# Antibody substitutions against the SCAN box of bovine SCAN domain-containing protein 1

Target, the SCAN box domain: RQRFRQFRYQDAAGPREAFRQLRELSRQWLRPDIRTKEQIVEMLVQEQLLAILPEAARARRLRRRTDVRITG

Starting antibody Fv: VH: QITLKESGPTLVKPTQTLTLTCTVSGFILEIKDIHWIRQPPGKALEWLGVIDYDDKKFYNAAFMSRLTITKDNSKNQVVLTMNNMDPVDTATYYCARDDFVNFDLEYWGQGTLVTVSS VL: DIQMTQSPSSLSASVGDRVTITCKASQDIEKYLAWYQQKPGKAPKLLIYDASNRYTGVPDRFSGSGYGTDFTFTISSLQPEDIATYFCQQDDDGQLTFGQGTKLEIK

Structure prediction before any mutation:
């Protein structure tokens, strides 16, 4: 997931190589070999939801992810 | 149908390690956050910790030296390990799923009572 | 940690009564407070989220209000099936903390 989202065009030697790398990254992330179509759809929905969350909700998720040092 | 179910030993001796398994169905564990909560008999709920969708773990500071939460997405299982059990750790242990957005505990398992005694 | 102080600890009321339970947070938690119902021998059920929103399937007699540090949970007309312990919970700082609970009994 992280590697798929962080991929940049400049990381590849052209459109064909970019497509190949993105295909491999997406297969590693989504695992269509072991997941159903509905499971993959649900993963994509949650990925998009995370990307569009309101600033307040995003800030709350970030506080939880950084609270490890504060809480322990 | 979304379900969570706790399983593991119901009796543990002092100093032993408790291992509880939360088995989930009806959703993809990999993209959801799973919490562990306990309730001593007649007392308030105590949050123990969470493992999030990104495999990050957050623990209640009061318990963090004794807790480990892990998950196996392929088995739909989340595992709680709690070291050095004491009679005061006697409680009903629950696993629960939050809403990814709101952190409200929407779905709870039925709970399992763990008794710690000699 | 954010501490939740809930009052009263126990409450006895008659069917049809209006019941009010309060929670006070040790810090400003904005609207990020939930209310749960727990019947004997059962897991808690979510009733109210974000201080005032009823969860799906929750009867209209249950309501919540508040913002910041002071929160109120109300049952407008108590029913026999509402015998339970009620808890508030905050989730603003990533550490979930619960109030000590209010045990509600019918006279």
């Amino acid at each position: 997931r992280q590697r798929f989202r962080q991929f940049r065009y400049q990381d590849a030697a052209g459109p064909r190589e970019a497509f190949r790398q993105l295909r491999e990254l997406s297969r590693q992330w989504l695992r269509p070999d072991i997941r159903t179509k509905e499971q993959i759809v649900e993963m994509l929905v949650q990925e998009q939801l995370l990307a569009i969350l309101p600033e307040a909700a995003r800030a709350r998720r970030l506080r939880r992810r950084t609270d490890v040092r504060i809480t322990g | 149908q979304i379900t969570l179910k706790e399983s593991g030993p119901t009796l543990v001796k002092p100093t032993q390690t408790l291992t509880l398994t939360c088995t989930v169905s009806g959703f993809i564990l990999e993209i959801k956050d799973i919490h562990w909560i306990r309730q001593p008999p007649g007392k308030a709920l105590e949050w123990l910790g969470v493992i999030d969708y990104d495999d990050k773990k957050f623990y209640n500071a009061a318990f963090m030296s004794r807790l480990t939460i892990t998950k196996d997405n392929s088995k739909n299982q989340v595992v709680l390990t709690m070291n050095n059990m004491d009679p005061v750790d006697t409680a009903t242990y629950y696993c629960a799923r939050d809403d990814f957005v709101n952190f409200d505990l929407e779905y709870w398992g039925q709970g399992t009572l763990v008794t710690v005694s000699s | 940690d954010i501490q939740m102080t809930q009052s009263p600890s126990s409450l006895s009321a008659s069917v049809g009564d209006r019941v009010t339970i309060t929670c006070k947070a040790s810090q400003d938690i904005e609207k990020y407070l939930a209310w749960y119902q727990q019947k004997p021998g059962k897991a808690p059920k979510l009733l109210i989220y974000d201080a005032s929103n009823r969860y799906t399937g929750v009867p209209d007699r249950f309501s919540g209000s508040g913002y910041g540090t002071d929160f109120t949970f109300t049952i407008s007309s108590l029913q026999p099936e509402d015998i339970a312990t009620y808890f508030c919970q905050q989730d603003d700082d990533g550490q979930l903390t619960f109030g000590q609970g209010t045990k509600l009994e019918i006279k």

The site is mostly helical. It includes Q39, E42, M43 and Q46, the nonpolar L49, L50 and L53, and a basic run of R60, R61, R63, R64, R65 and R69. Loops also supply R1 and R35.

Antibody residues are marked VH or VL, and unmarked residues belong to the target. Numbering is sequential along each chain and follows no antibody scheme. All structures here are computed, so every effect on binding is a prediction rather than a measurement. Each mutant is made from, and compared with, the incumbent, the best design so far.

## VH V50Y + VL D92G

Problem: The starting antibody has no reliable placement on the target. What follows from enlarging VH V50 in CDR-H2 to tyrosine and reducing VL D92 in CDR-L3 to glycine?

Solution: The pair is predicted to be harmless but no help, and the starting design stays. The placement remains uncertain, so contacts offer no explanation.

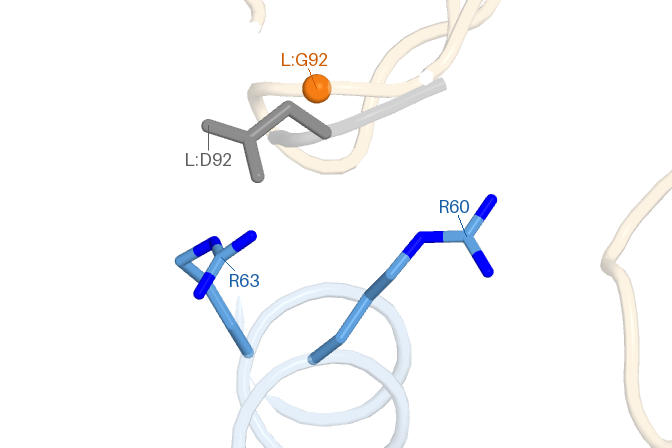
VL D92G near target R60 and R63, with the old side chain gray, the new one orange and target residues blue. In every panel, a dashed line is a polar contact in that particular model; the text goes by what most predictions agree on, which may be fewer bonds.

## VH K32R + VH F58N

Problem: With no dependable contacts to go on, what happens when VH K32 in CDR-H1 becomes arginine and VH F58 in CDR-H2 becomes asparagine?

Solution: This mutant is a slightly better predicted binder and becomes the incumbent. A defined pose appears, with VH R32 forming a salt bridge to E42 and VH N58 hydrogen-bonding to the R64 backbone. Either contact could help orient the antibody.

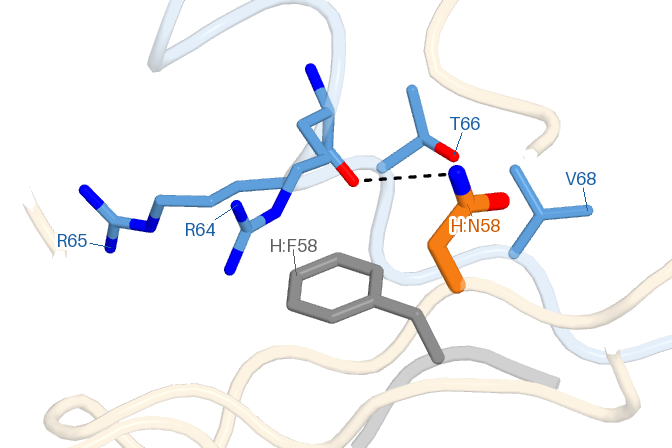
VH F58N with target R64, R65, T66 and V68.

## VH D52F

Problem: VH D52 in CDR-H2 lies against R65 and forms a salt bridge with it. How does phenylalanine fare there?

Solution: It is predicted to be advantageous and is carried forward. VH F52 still rests on R65, the VH V101 backbone bonds to R64, and VL D92 pairs with R60. Meanwhile, VH D33 loses its bridge to R61, and VH K56 sits near the like-charged R65. A broad face against arginine, along with the rearranged contacts, may outweigh the lost ion pairs.

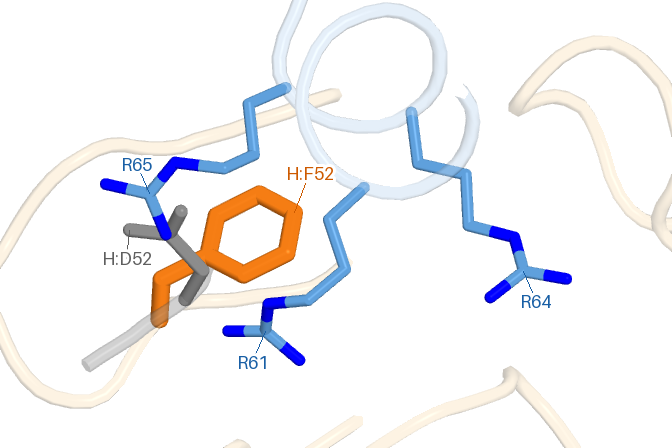
VH D52F with target R61, R64 and R65.

## VH K56S

Problem: VH K56 in CDR-H2 touches R65, bringing positive charges together. What does serine do?

Solution: Serine is predicted to be tolerated, without displacing the incumbent. It hydrogen-bonds to R65, while VH F52 reaches R64 and VH Y53 reaches L50. The repulsion apparently costs little.

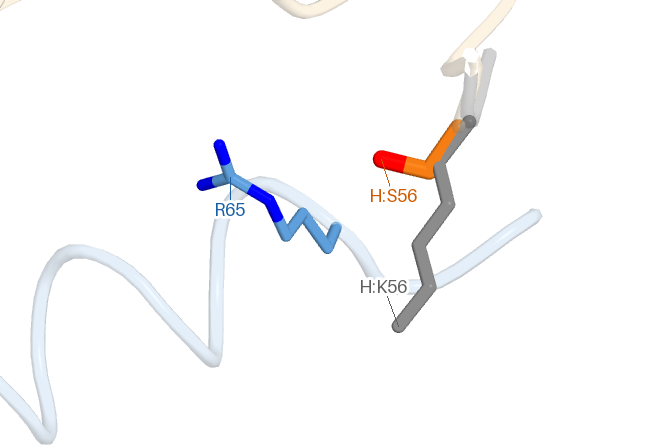
VH K56S beside target R65.

## VH K56E

Problem: What if the charge of VH K56, next to R65, is reversed?

Solution: Predicted binding is essentially unchanged, and lysine stays. VH E56 bridges to R65, VH F52 meets R64 and VH A61 meets R69, but VH I28 leaves M43. The new ion pair may only repay the cost of shedding water.

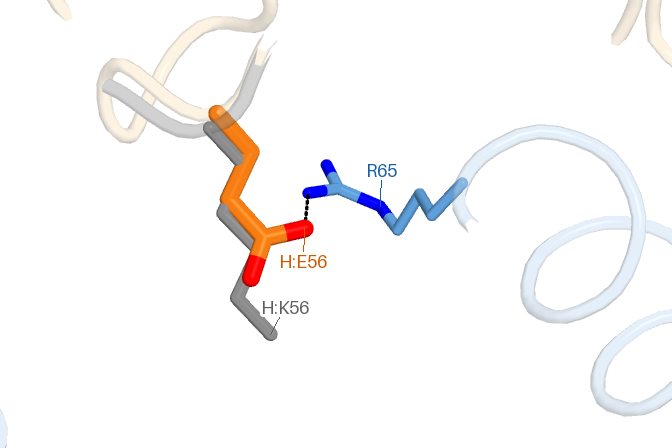
VH K56E beside target R65.

## VH F100V

Problem: VH F100 in CDR-H3 covers Q46, L49 and L50, and its backbone bonds to R61. How does the smaller valine compare?

Solution: The substitution is predicted to be harmless, though it is not adopted. Valine touches Q46 and L49 in a shifted pose. Hydrogen bonds from VH N58, VH V101 and VH N102 to R64 disappear, while VH H35 bonds to R64 and VH Y53 to R1. These changes may roughly cancel.

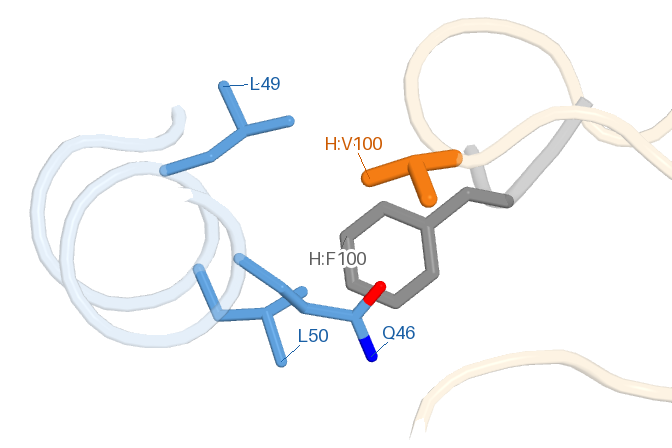
VH F100V with target Q46, L49 and L50.

## VH I31Y + VH Y59Q + VH F103Y

Problem: VH I31 in CDR-H1 nestles against E42, M43 and Q46. VH Y59 in CDR-H2 touches R69, and VH F103 in CDR-H3 touches R64. What comes of making them tyrosine, glutamine and tyrosine, respectively?

Solution: The combination is predicted to be damaging and is dropped. The antibody no longer has a reliable pose. Tyrosine at VH 31 might crowd the helix, but no single substitution can be blamed.

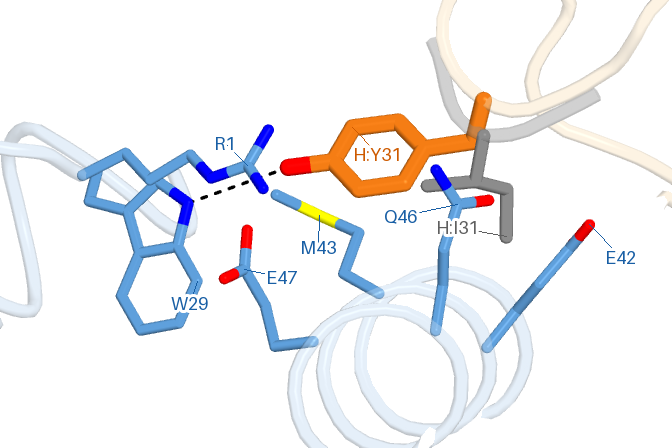
VH I31Y with target R1, W29, E42, M43, Q46 and E47.

## VH K56N

Problem: VH K56 still lies against R65. What is the effect of a neutral amide?

Solution: Asparagine is predicted to be tolerated, and the incumbent stands. It keeps touching R65 as other contacts shuffle, including the loss of VH I28 against Q39. With lysine, serine, glutamate and asparagine all comparable, charge here seems unimportant.

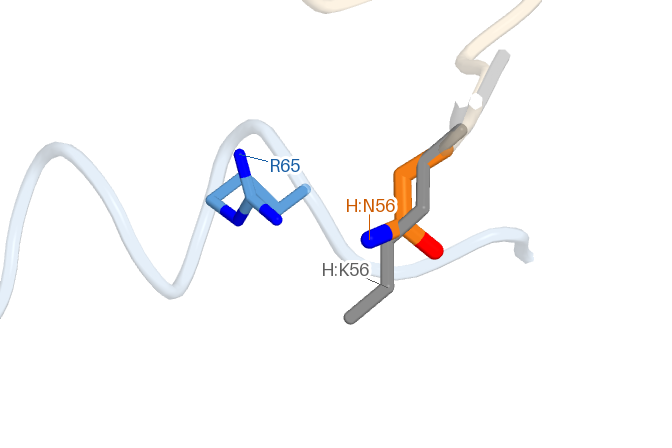
VH K56N beside target R65.

## VH I28W

Problem: VH I28 in CDR-H1 contacts R35, Q39 and M43. What does a bulky tryptophan change?

Solution: The mutant is neither a better nor a poorer predicted binder, so isoleucine remains. Tryptophan lies on E38 and Q39, and VH Y53 engages R1 and R65. Losses may offset this: VH I31 leaves Q46, VH N102 loses its bond to R64, and VL D92 its bridge to R60.

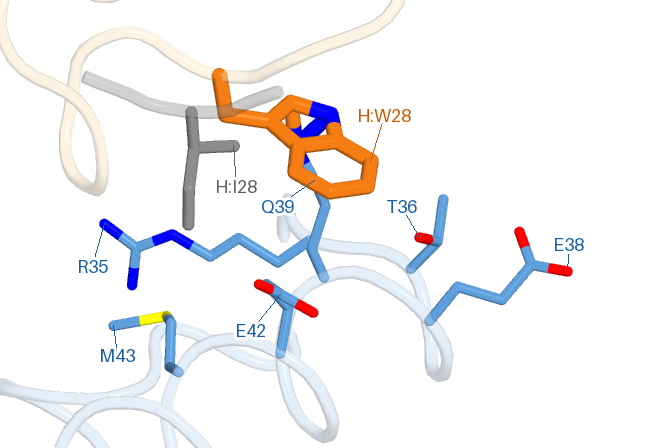
VH I28W with target R35, T36, E38, Q39, E42 and M43.

## VH F100N

Problem: The ring of VH F100 sits on Q46, L49 and L50. How does asparagine do in its place?

Solution: It is predicted to be harmful and is discarded. No dependable pose remains. Since valine is tolerated, the likely cause is polarity more than size: an amide is a poor partner for leucines.

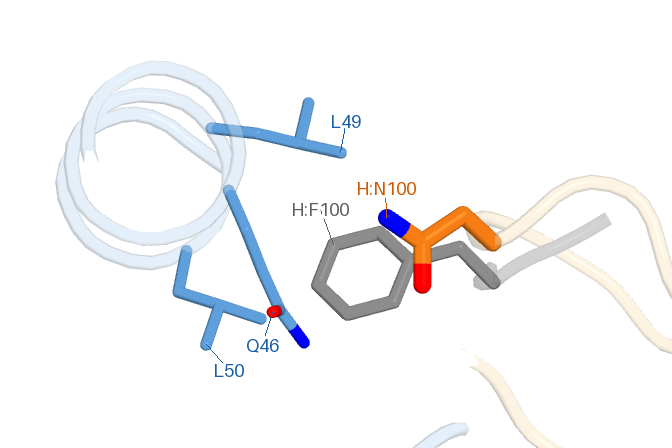
VH F100N with target Q46, L49 and L50.

## VL D92E + VL Q95Y

Problem: In CDR-L3, VL D92 pairs with R60 and VL Q95 only grazes V68. What do glutamate and tyrosine, respectively, bring?

Solution: Predicted binding holds level, and the incumbent is retained. VL E92 bridges R60 and R63, and VL Y95 meets R69. The gains may be cancelled as VH R32 loses its bridge to E42, VH F100 leaves L49 and VH V101 loses its bond to R64.

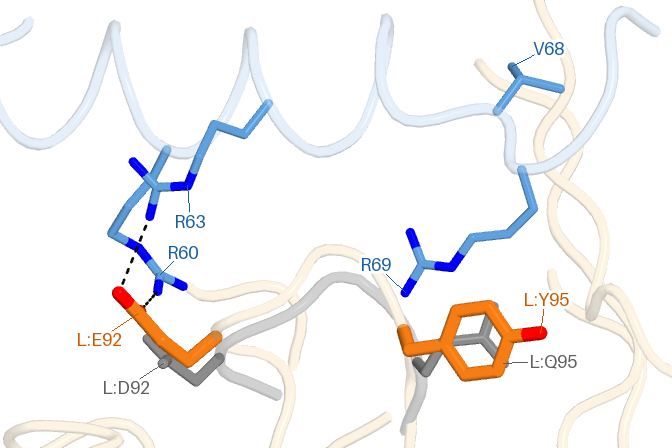
VL D92E + VL Q95Y with target R60, R63, V68 and R69.

## VH F103L + VL Y32D + VL D92Y

Problem: VH F103 rests on R64, VL Y32 in CDR-L1 rests on R60, and VL D92 pairs with R60. What if they become leucine, aspartate and tyrosine, respectively?

Solution: The result is a better predicted binder and the new incumbent. VL D32 forms salt bridges with R60, R63 and R64. VL Y92 lies along R63 and makes a backbone hydrogen bond to it, while VH L103 keeps touching R64.

Nearby, VL E30 pairs with R63 and VL D50 with R60, although VL D91 loses its R60 bridge and VL K31 approaches that like charge. An acid amid clustered arginines plausibly helps, but the substitutions are not tested separately.

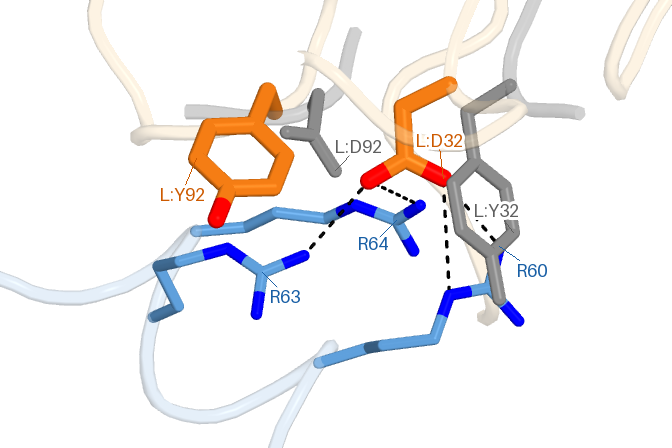
VL Y32D + VL D92Y with target R60, R63 and R64.

## VH F100V with the altered light chain

Problem: VH F100 still covers Q46, L49 and L50. How does valine fare in this background?

Solution: Again it is predicted to be tolerated and is not kept. Its backbone bonds to R61, but its side-chain packing fades. New contacts, such as VH Y53 on L50 and VH E30 on M43, may compensate for that and for lost polar links to E42 and R64.

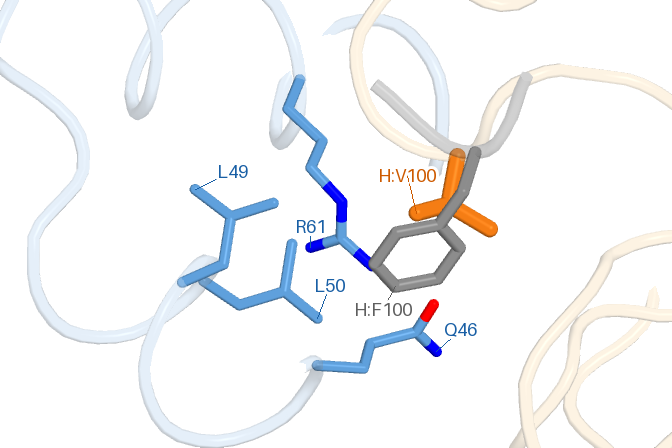
VH F100V with target Q46, L49, L50 and R61.

## VL Y92Q

Problem: VL Y92 holds R63 through packing and a backbone hydrogen bond. What does glutamine do?

Solution: The change is predicted to be harmless, and tyrosine stays. The backbone bond survives without the packing, suggesting that the ring is dispensable. VL D32 and VL D50 lose their bridges to R60, while VH K56 gains a bond to the R65 backbone.

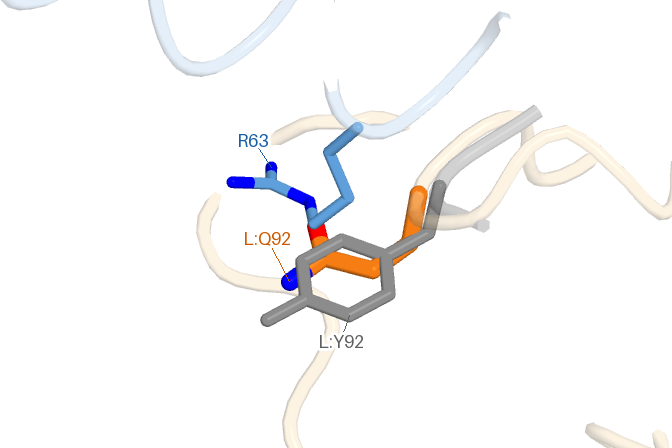
VL Y92Q beside target R63.

## VH Y53D + VH F100V

Problem: VH Y53 in CDR-H2 merely brushes R1, Q46, L50, R61 and R65, while VH F100 covers Q46, L49 and L50. What follows from aspartate at the first and valine at the second?

Solution: The pair is predicted to be slightly helpful, and both are carried forward. VH D53 and VH D33 bridge to R65, and the charge of VH K56 no longer sits close to it. VH V100 touches Q46 and L50 and bonds through its backbone to R61, while VH I31 leaves E42. Valine alone makes no difference in this background, so the aspartate probably supplies the gain, perhaps in concert with it.

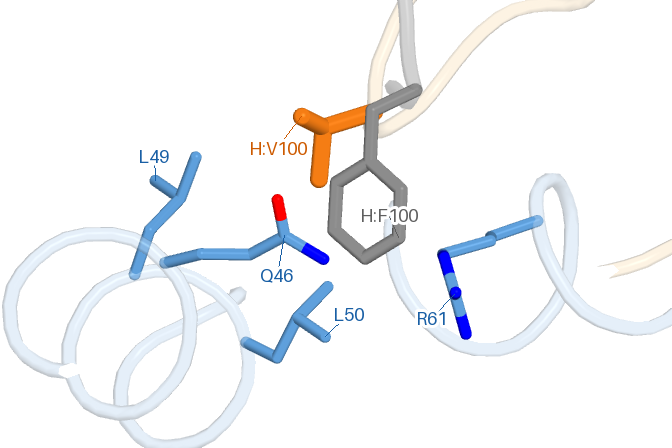
VH F100V with target Q46, L49, L50 and R61.

## VH Y59D

Problem: VH Y59 now has no lasting contact with the target. What does an acid do here?

Solution: Aspartate is predicted to be tolerated but is not adopted. It finds no steady partner either, though VH V100 reaches L49. Negative charge without a partner seems to add little.

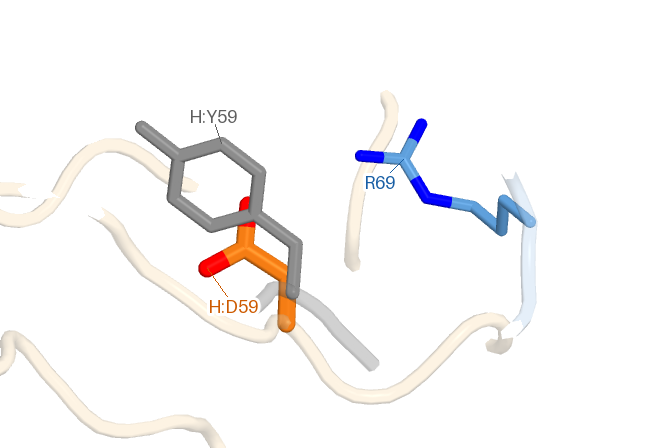
VH Y59D with target R69.

## VH F52Q + VL Y92W

Problem: VH F52 leans on R65, and VL Y92 lies along R63 with a backbone bond to it. How do glutamine and tryptophan, respectively, compare?

Solution: Together they are predicted to be harmless, leaving the incumbent in place. VH Q52 lies against R65 and bonds to its backbone, and VL W92 preserves the R63 contacts. VH 52 may therefore need only a neutral side chain long enough to pack, aromatic or not.

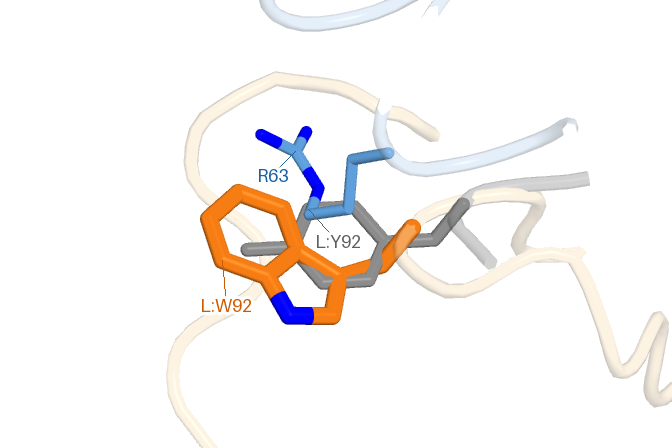
VL Y92W beside target R63.

## VH I28V

Problem: VH I28 now touches Q39 and M43. What happens when it is trimmed to valine?

Solution: This substitution is predicted to be advantageous and is kept. VH V28 retains those contacts and adds packing and a backbone hydrogen bond to E42. VH I31 regains E42, and VH V100 reaches L49. The shorter side chain may let CDR-H1 settle closer to the helix than isoleucine or tryptophan does.

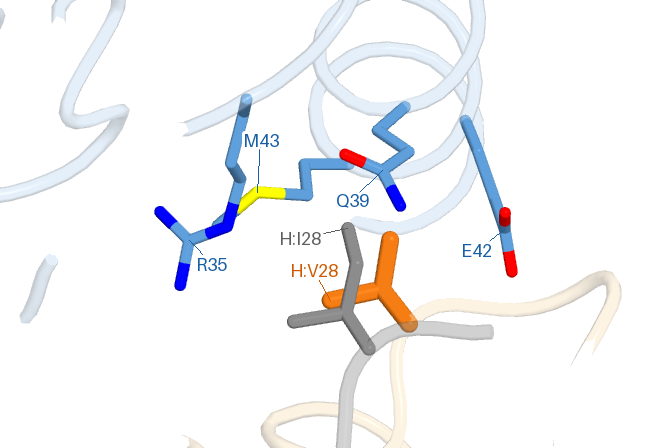
VH I28V with target R35, Q39, E42 and M43.

## The resulting antibody

The best design overall: VH: QITLKESGPTLVKPTQTLTLTCTVSGFVLEIRDIHWIRQPPGKALEWLGVIFDDDKKNYNAAFMSRLTITKDNSKNQVVLTMNNMDPVDTATYYCARDDVVNLDLEYWGQGTLVTVSS VL: DIQMTQSPSSLSASVGDRVTITCKASQDIEKDLAWYQQKPGKAPKLLIYDASNRYTGVPDRFSGSGYGTDFTFTISSLQPEDIATYFCQQDYDGQLTFGQGTKLEIK

It carries VH I28V + VH K32R + VH D52F + VH Y53D + VH F58N + VH F100V + VH F103L + VL Y32D + VL D92Y. It is a far better predicted binder than the start, with moderate confidence in the modelled interface.

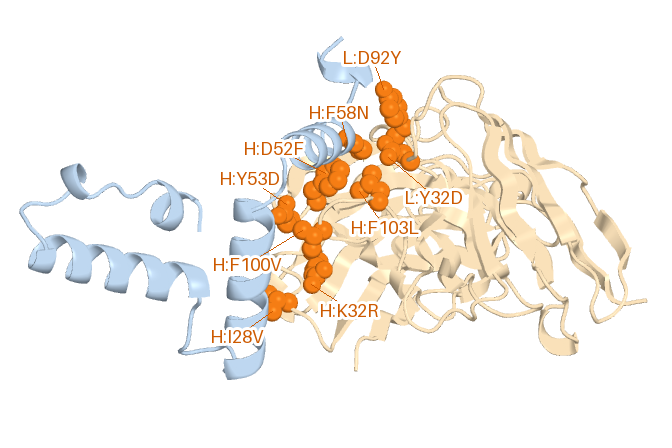
The final complex, with the target pale blue, the antibody pale orange and side chains that differ from the start as orange spheres.

## What this target wants

The predictions favor acids placed directly against the target's arginines. VL D32, supported by VL E30, VL D50 and VL D91, meets the cluster of R60, R63 and R64, while VH D33 and VH D53 meet R65. A neutral packing residue suits VH 52. VL 92 bonds through its backbone and accepts varied side chains.

They also favor compact aliphatic residues at VH 28 and VH 31 against the helix from Q39 to Q46, with VH R32 pairing with E42 and VH E30 with R35. In CDR-H3, nonpolar residues at VH 100 and VH 101 cover L49, L50 and L53, while VH N102 and VH L103 hold R64.

The models argue against a polar residue such as asparagine at VH 100, and against the combination VH I31Y + VH Y59Q + VH F103Y. Extra bulk at VH 28 and acids at VH 56 or VH 59 bring no predicted gain.